# Reading a nanobody's interface with an MPN domain protein

The target is an MPN domain-containing protein from Chloroflexota, possibly one domain of a longer chain. Its site combines a leucine-rich helical surface with a neighboring strand and loops.

Target sequence: MEKIEIGREDHQAMLEQLQAAYPLEACGIMAGKGSLVERLYPVDNQLKSPHAYKMEPNQQLKALLDLEEKGWEMLAIYHSHPMGPDVPSSLDVAQATYPDAAHVIVSLRDRQRPSVRAFQILGEVIVEIPYYLV

Starting nanobody sequence: EVQLVESGGGLVQPGGSLTLSCAASGFTFSEYYMAWYRQAPGKKRELVAFIFSNSYALYMDSVKGRFTISRDNAKNSVYLQMNSLRAEDTAVYYCAASLKLLKDQSWGQGTLVTVSS

The two are predicted to dock like this:
């Protein structure tokens, strides 16, 4: 994964979802082709926690089946850090299960100016990748 | 080349249990997503359960709580423990492997499970 490209409407929808869950972590899936996001799949955080997330398994599976049916790939998993920085935590790294998907982190530490960054997590190696509004 | 061989199918009464096994070879097993699918007579092949390389598993609603998928990366094997079997579980069960999540699946030849009294 070399980059994430997302339309302004989808970017804004993601931010609205994540802000609405504050102060809990929220999450979802970005689906599309190549680097271009075609659709967001919001997924409930099963943990209902401000410090960790786990995608609700039934919603996660339904999203994966739907994106496969549409000929898309899971380009990224996104989640919020309501109080934390805009980088993956040690827990995010330890629990990364999708080597081919990016991780999009949204920090809400400044709720008026959310920070959005994208990363690849390869084992313990973290590599930032571009996040472009298109 | 990817090779997948299922075993453990058979005839079982409703409420019974079976364990399916899938022996894998010809690829780096620990890098692959593994799954069980099934195809009942006259129906499309459908996902049953899916397991990540780190053993995190996802289940279709129809089998959740009754079936357990597991993997043993040291033995290059994936398993499906089926409990509380019902007549509607009757199908040919297929092991599947892929490098991409739910895409470009390689398939075994299948093992028949028949649930009848």
């Amino acid at each position: 994964m070399e980059k994430i490209e997302i339309g302004r409407e989808d970017h804004q929808a993601m931010l609205e979802q994540l802000q609405a869950a504050y102060p809990l972590e929220a999450c979802g899936i970005m689906a599309g082709k190549g680097s271009l996001v075609e659709r967001l799949y919001p997924v409930d955080n099963q943990l209902k926690s401000p410090h960790a997330y786990k995608m609700e398994p039934n919603q996660q599976l339904k999203a994966l089946l739907d994106l496969e049916e549409k000929g898309w790939e899971m380009l990224a998993i996104y989640h919020s850090h309501p109080m934390g920085p805009d980088v993956p935590s040690s827990l995010d790294v330890a629990q990364a299960t999708y080597p081919d998907a990016a991780h999009v982190i949204v920090s809400l530490r400044d709720r008026q100016r959310p920070s959005v960054r994208a990363f690849q997590i390869l084992g313990e190696v973290i590599v930032e990748i571009p996040y472009y509004l298109v | 080349e990817v090779q997948l061989v299922e075993s453990g199918g058979g005839l079982v009464q409703p409420g019974g249990s079976l364990t399916l096994s899938c022996a894998a070879s010809g690829f780096t097993f620990s890098e692959y997503y593994m799954a069980w699918y099934r195809q009942a007579p006259g129906k499309k092949r459908e996902l049953v359960a899916f397991i990540f390389s780190n053993s995190y598993a996802l289940y279709m609603d129809s089998v959740k709580g009754r079936f357990t998928i597991s993997r043993d990366n040291a033995k290059n094997s994936v398993y499906l423990q089926m409990n509380s079997l019902r007549a509607e579980d009757t199908a040919v069960y297929y092991c599947a492997a892929s490098l991409k999540l739910l895409k470009d699946q390689s398939w075994g030849q299948g093992t028949l499970v028949t649930v009848s009294s």

All structures and binding outcomes here are computed predictions, and none comes from an experiment. Residues are numbered sequentially along each chain, without an antibody numbering scheme. Replacements are always in the binder, and each variant is made from the best design so far.

## CDR1 and CDR2 against the target's loops

What happens with p.Tyr33Trp and p.Tyr59Ile, when the first tyrosine only brushes target Thr97, Tyr98 and Pro99, and the second grazes target Leu61? Predicted binding is far weaker than for the starting design, and no reliable binding arrangement emerges. Such light contacts do not explain so large a loss.

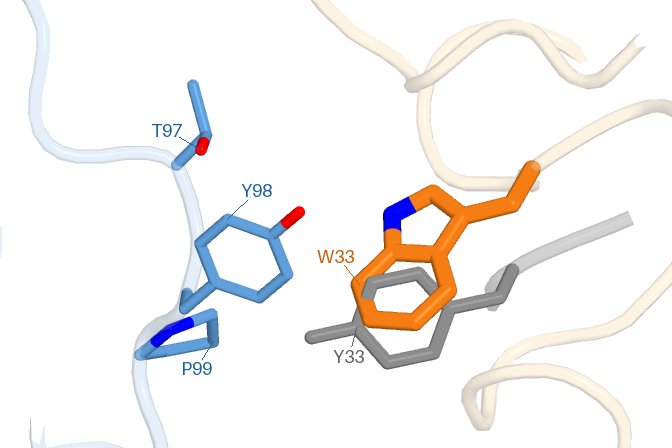
The replacement p.Tyr33Trp is shown with the old side chain in gray, the new one in orange, and target Thr97, Tyr98 and Pro99 in blue. Here and below, any dashes link polar atoms that lie close in one sampled model; some don't hold up in repeat predictions, and the text doesn't count them.

Binder Asn54 rests on target Thr97, while binder Tyr56 lies against target Lys54 and hydrogen-bonds to Gln60. How do p.Asn54Arg and p.Tyr56Arg fare? The calculation strongly disfavors them and cannot place the binder with confidence. Two added positive charges near target Lys54 may be unwelcome, as may the loss of the aromatic ring.

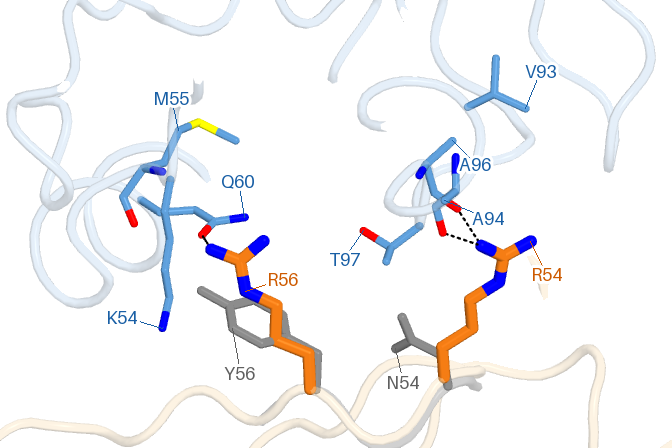
The replacements p.Tyr56Arg and p.Asn54Arg appear with target residues including Lys54, Gln60 and Thr97.

## The leucines of CDR2 and CDR3

Binder Leu58 meets Pro57, Gln60 and Leu61 on the target's helix, and binder Leu102 meets Leu64, Leu65 and Glu68 farther along it. What follows from p.Leu58Val and p.Leu102Val? This variant is far inferior by the score, and its position on the target is uncertain. Valine is shorter and branches nearer the backbone, so it may fail to reach the helix at either position.

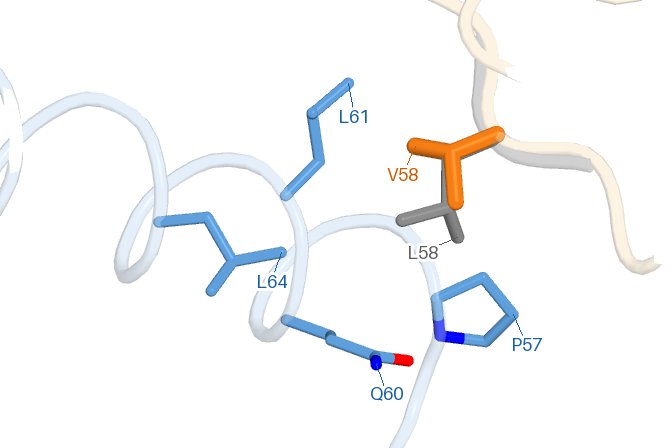
Overlaid on the earlier design's pose, p.Leu58Val is shown beside target Pro57, Gln60, Leu61 and Leu64.

What about p.Leu58Thr at that same helix contact, together with p.Leu101Ile, where the leucine touches target Met74 and Tyr98? The pair is expected to hurt greatly, and yields no dependable complex. A small polar threonine plausibly covers the helix poorly, although the isoleucine could also contribute.

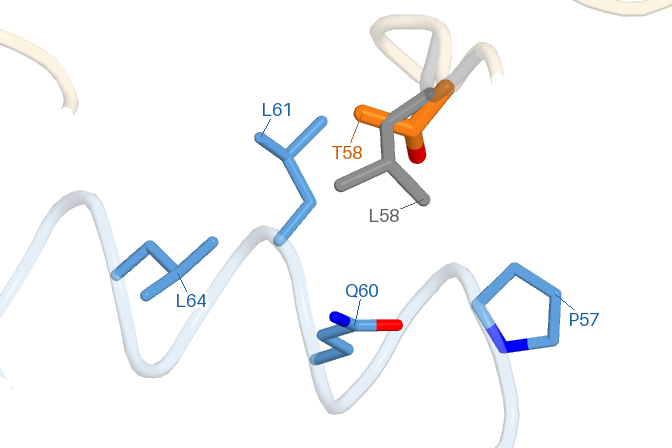
Target Pro57, Gln60, Leu61 and Leu64 surround p.Leu58Thr, superimposed on the earlier design's pose.

Suppose the leucine against target Met74 and Tyr98 undergoes p.Leu101Lys, while p.Tyr33Phe alters the light contact with the target's loop. Which way does the prediction move? Predicted binding is much weaker, with no trustworthy placement. Putting a charge against a nonpolar surface may be costly, but the loss of the tyrosine hydroxyl cannot be judged separately.

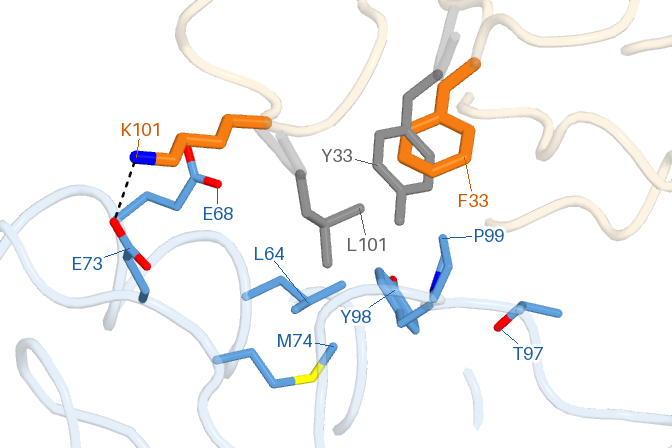
The replacements p.Leu101Lys and p.Tyr33Phe appear with target residues including Met74, Tyr98 and Pro99.

## Around target Thr97 and Tyr98

Binder Phe52 leans on target Tyr98, which binder Tyr33 only skims. What do p.Tyr33Ile and p.Phe52Asn do? They are disfavored by the calculation. Binder Ile33 makes no steady contact, while Asn52 and Asn54 hydrogen-bond to the target backbone at Thr97 and Ala96, respectively. Binder Phe50 now meets target Leu64 and Tyr98, but binder Asn54 and Leu101 lose their packing against target Thr97 and Met74. The new interactions apparently do not repay what is given up.

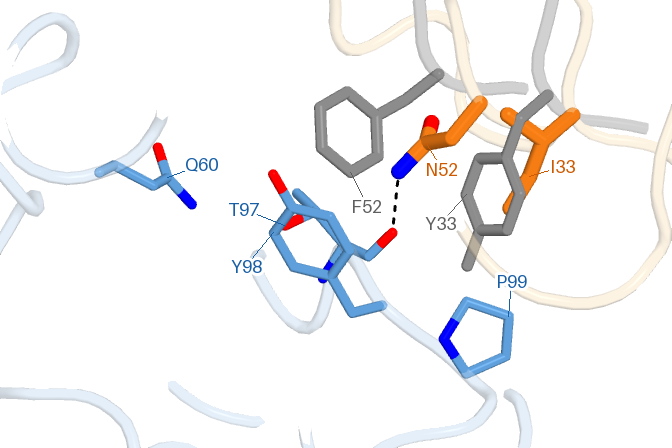
Target Gln60, Thr97, Tyr98 and Pro99 are drawn around p.Phe52Asn and p.Tyr33Ile.

How does the interface respond to p.Phe52Trp, at the ring touching target Tyr98, and p.Leu58Lys, at the leucine touching target Pro57, Gln60 and Leu61? By the score the variant is far inferior, and its binding geometry is unresolved. The larger ring may crowd the loop, or the lysine's charge may suit the nonpolar helix poorly.

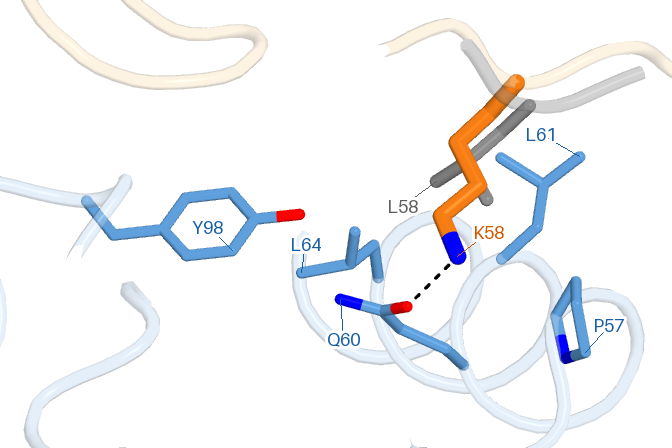
The replacement p.Leu58Lys is shown with target Pro57, Gln60, Leu61, Leu64 and Tyr98.

And if p.Phe52Arg and p.Asn54Tyr change the side chains resting on target Tyr98 and Thr97? These replacements are expected to hurt badly, leaving no credible docking arrangement. Perhaps the loop cannot accommodate a long charged residue and a new ring side by side. The starting sequence remains the best design so far.

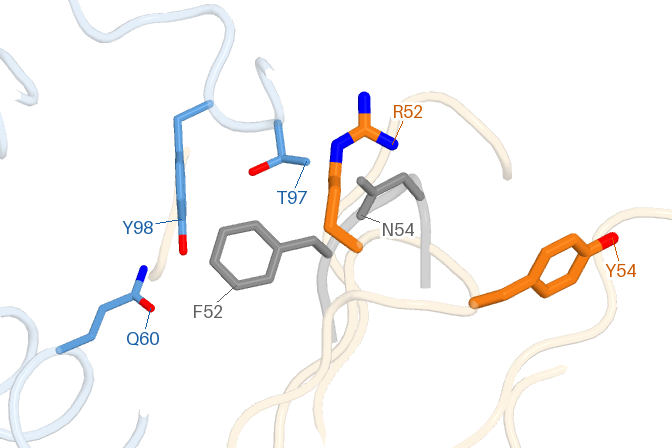
The replacements p.Phe52Arg and p.Asn54Tyr appear beside target Gln60, Thr97 and Tyr98.

## CDR3 and the target's strand

Binder Leu99 grazes target Asp100, and binder Leu101 sits against target Met74 and Tyr98. What comes of p.Leu99Lys with p.Leu101Pro? Predicted binding is stronger, and both are carried forward. Binder Lys99 still only grazes target Asp100, and binder Pro101 lightly touches target Leu64 and Met74, so contacts do not explain the gain. Proline may stiffen CDR3 in a useful shape, and lysine may complement the nearby negative charge.

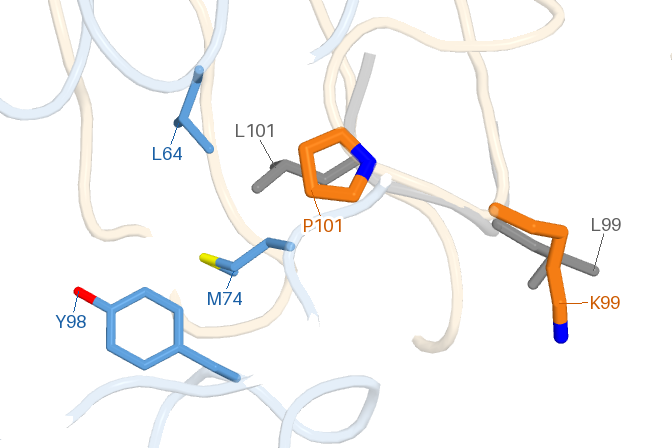
Target Leu64, Met74 and Tyr98 are shown with p.Leu101Pro and p.Leu99Lys.

In this design, binder Tyr33 just reaches target Pro99, and binder Lys100 lies against target Glu73 in a salt bridge. Where do p.Tyr33Trp and p.Lys100Tyr lead? The calculation heavily disfavors the pair and finds no convincing complex. Tyrosine cannot form that salt bridge, which is one likely cause, though tryptophan at position 33 is again a suspect.

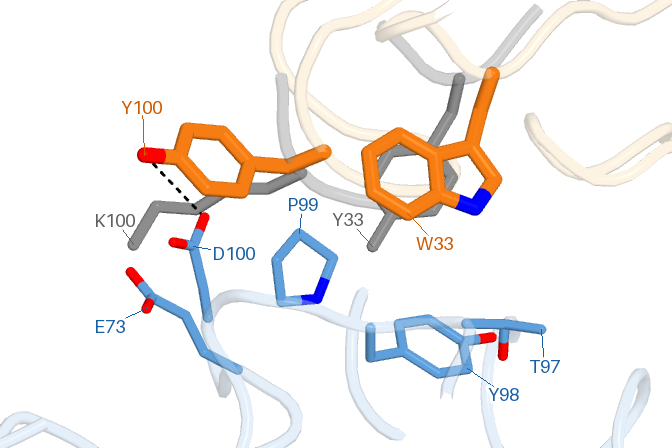
The replacements p.Tyr33Trp and p.Lys100Tyr appear with target Glu73 and the loop from Thr97 to Asp100.

## Across the helix and its neighboring loops

Binder Tyr56 still contacts target Lys54 and hydrogen-bonds to Gln60, while binder Leu102 covers target Leu64 and Leu65. What is the effect of p.Tyr56Trp and p.Leu102Met? The variant is superior by the score and becomes the best design so far. Binder Trp56 gives up the hydrogen bond but touches target Lys54 and Gln95, and binder Met102 reaches target Glu68 as well as both leucines. Binder Phe52, Lys100 and Pro101 gain packing against target Gln60, Asp100 and Met74, respectively, while binder Leu47 leaves target Leu61. A broader ring and a flexible methionine may together fit the surface more closely.

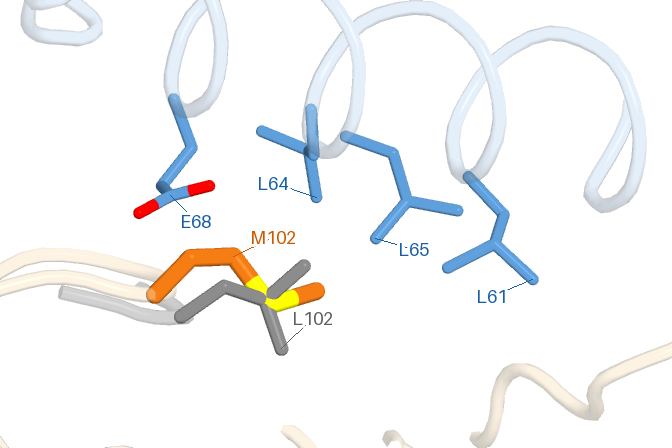
The replacement p.Leu102Met is shown against target Leu61, Leu64, Leu65 and Glu68.

Binder Phe52 now touches target Gln60, Thr97 and Tyr98, and binder Met102 spans target Leu64, Leu65 and Glu68. How do p.Phe52Thr and p.Met102Leu compare? Predicted binding is about the same, so neither is kept. Binder Thr52 hydrogen-bonds to target Thr97 and nestles against it and Tyr98, whereas binder Leu102 retains only target Leu65. Binder Phe50, Asn54 and Trp56 gain contacts with those two loop residues, but packing against target Gln95, Asp100 and Met74 is lost. The gains and losses may simply cancel.

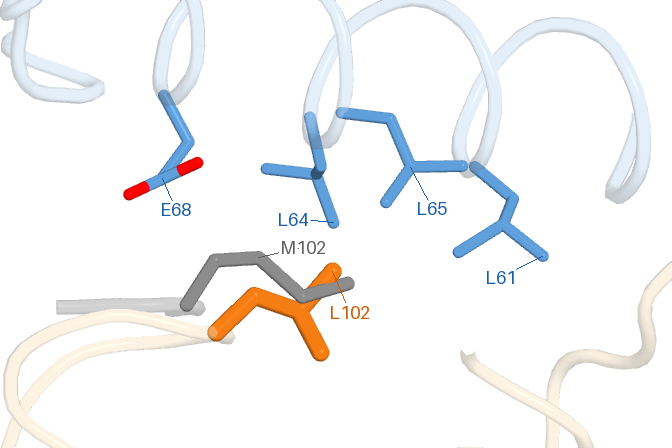
Target Leu61, Leu64, Leu65 and Glu68 are drawn beside p.Met102Leu.

What should we expect from p.Asn54Asp, where asparagine rests on target Thr97, and p.Trp56Tyr, where tryptophan meets target Lys54 and Gln95? Together they are expected to hurt. Binder Asp54 keeps its contact, and binder Tyr56 touches target Lys54 and regains the hydrogen bond to Gln60. However, binder Phe52 and Pro101 lose their packing against target Gln60 and Met74. Partly burying the aspartate's charge could also be a cost.

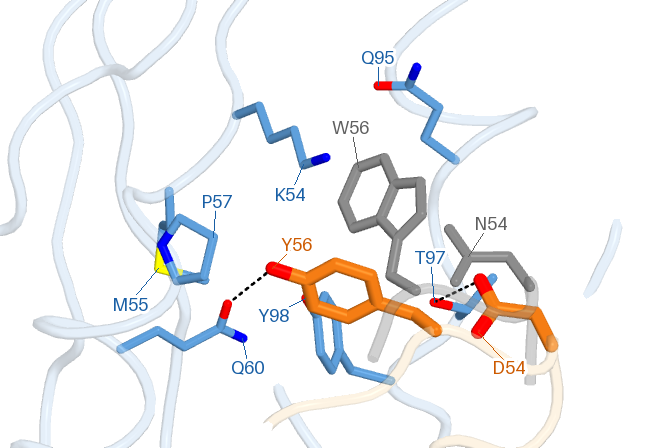
The replacements p.Trp56Tyr and p.Asn54Asp appear with target residues including Lys54, Gln60, Gln95 and Thr97.

What if p.Phe52Thr is paired with p.Trp56Tyr, changing the ring on target Gln60, Thr97 and Tyr98 and the ring on target Lys54 and Gln95? This combination is favored by the calculation, and both replacements are kept. Binder Thr52 again hydrogen-bonds to target Thr97 and lies against it and Tyr98, while binder Tyr56 hydrogen-bonds to target Gln60 and touches Thr97. Binder Leu47 gains target Leu61 and Leu65, and binder Phe50 gains target Tyr98, although CDR3 loses contacts from Lys100 to target Asp100 and from Pro101 to target Leu64 and Met74. The smaller side chains may let CDR2 settle closer. Each brings no gain in its earlier pairing, so its partners seem to matter.

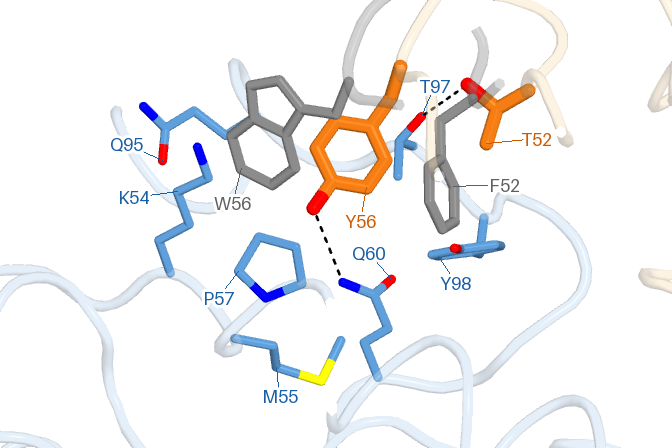
Target residues including Lys54, Gln60, Thr97 and Tyr98 are shown around p.Trp56Tyr and p.Phe52Thr.

Binder Tyr33 now presses against target Tyr98 and Asp100, hydrogen-bonding to the latter, and binder Lys103 lies along target Glu73. What results from p.Tyr33Asp and p.Lys103Asn? Predicted binding is far weaker, and the binder cannot be reliably positioned. Adding a negative charge and removing a positive one probably suits these acidic neighbors poorly.

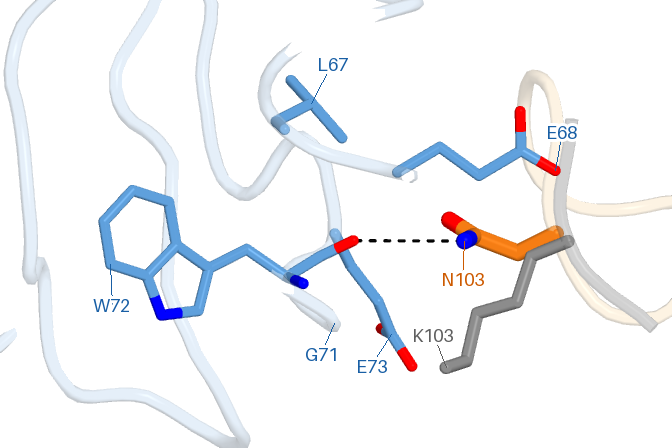
The replacement p.Lys103Asn is shown with target Leu67, Glu68, Gly71, Trp72 and Glu73.

## The whole interface

The best design overall carries p.Phe52Thr, p.Leu99Lys, p.Leu101Pro and p.Leu102Met. Its predicted binding is far stronger than that of the start, and its interface is modelled with confidence.

Final nanobody sequence: EVQLVESGGGLVQPGGSLTLSCAASGFTFSEYYMAWYRQAPGKKRELVAFITSNSYALYMDSVKGRFTISRDNAKNSVYLQMNSLRAEDTAVYYCAASKKPMKDQSWGQGTLVTVSS

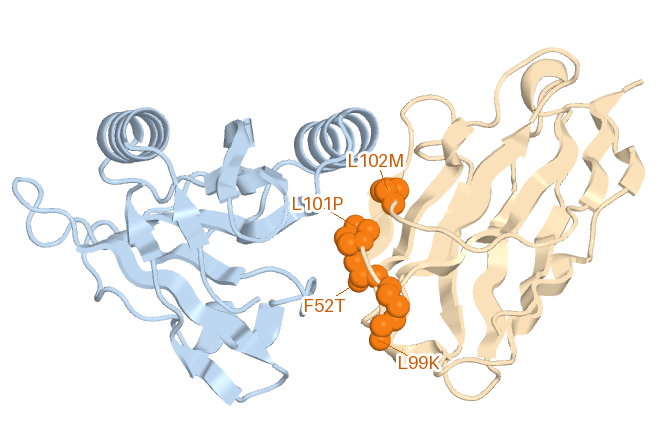
The whole final complex shows the target in pale blue and the binder in pale orange, with side chains that differ from the start as orange spheres.

What does this target want? Since replacements come in pairs, preferences at single positions are inferences. Over target Leu61 and Leu65, the predictions favor nonpolar side chains with enough reach, supplied by binder Leu47, Leu58, Met60 and Met102. At the loop, they favor small, neutral hydrogen-bonding residues, binder Thr52 and Asn54, against target Thr97, with the rings of binder Tyr33, Phe50 and Pro101 around target Tyr98. Polar links complete the interface: binder Tyr33, Tyr56 and Lys64 hydrogen-bond to target Asp100, Gln60 and Asn58, respectively, and binder Lys100 forms a salt bridge to target Glu73, with binder Lys103 alongside.

The predictions disfavor variants that shorten or charge binder Leu58, replace Tyr33, put charge or bulk at position 54, or remove the lysines facing target Glu73.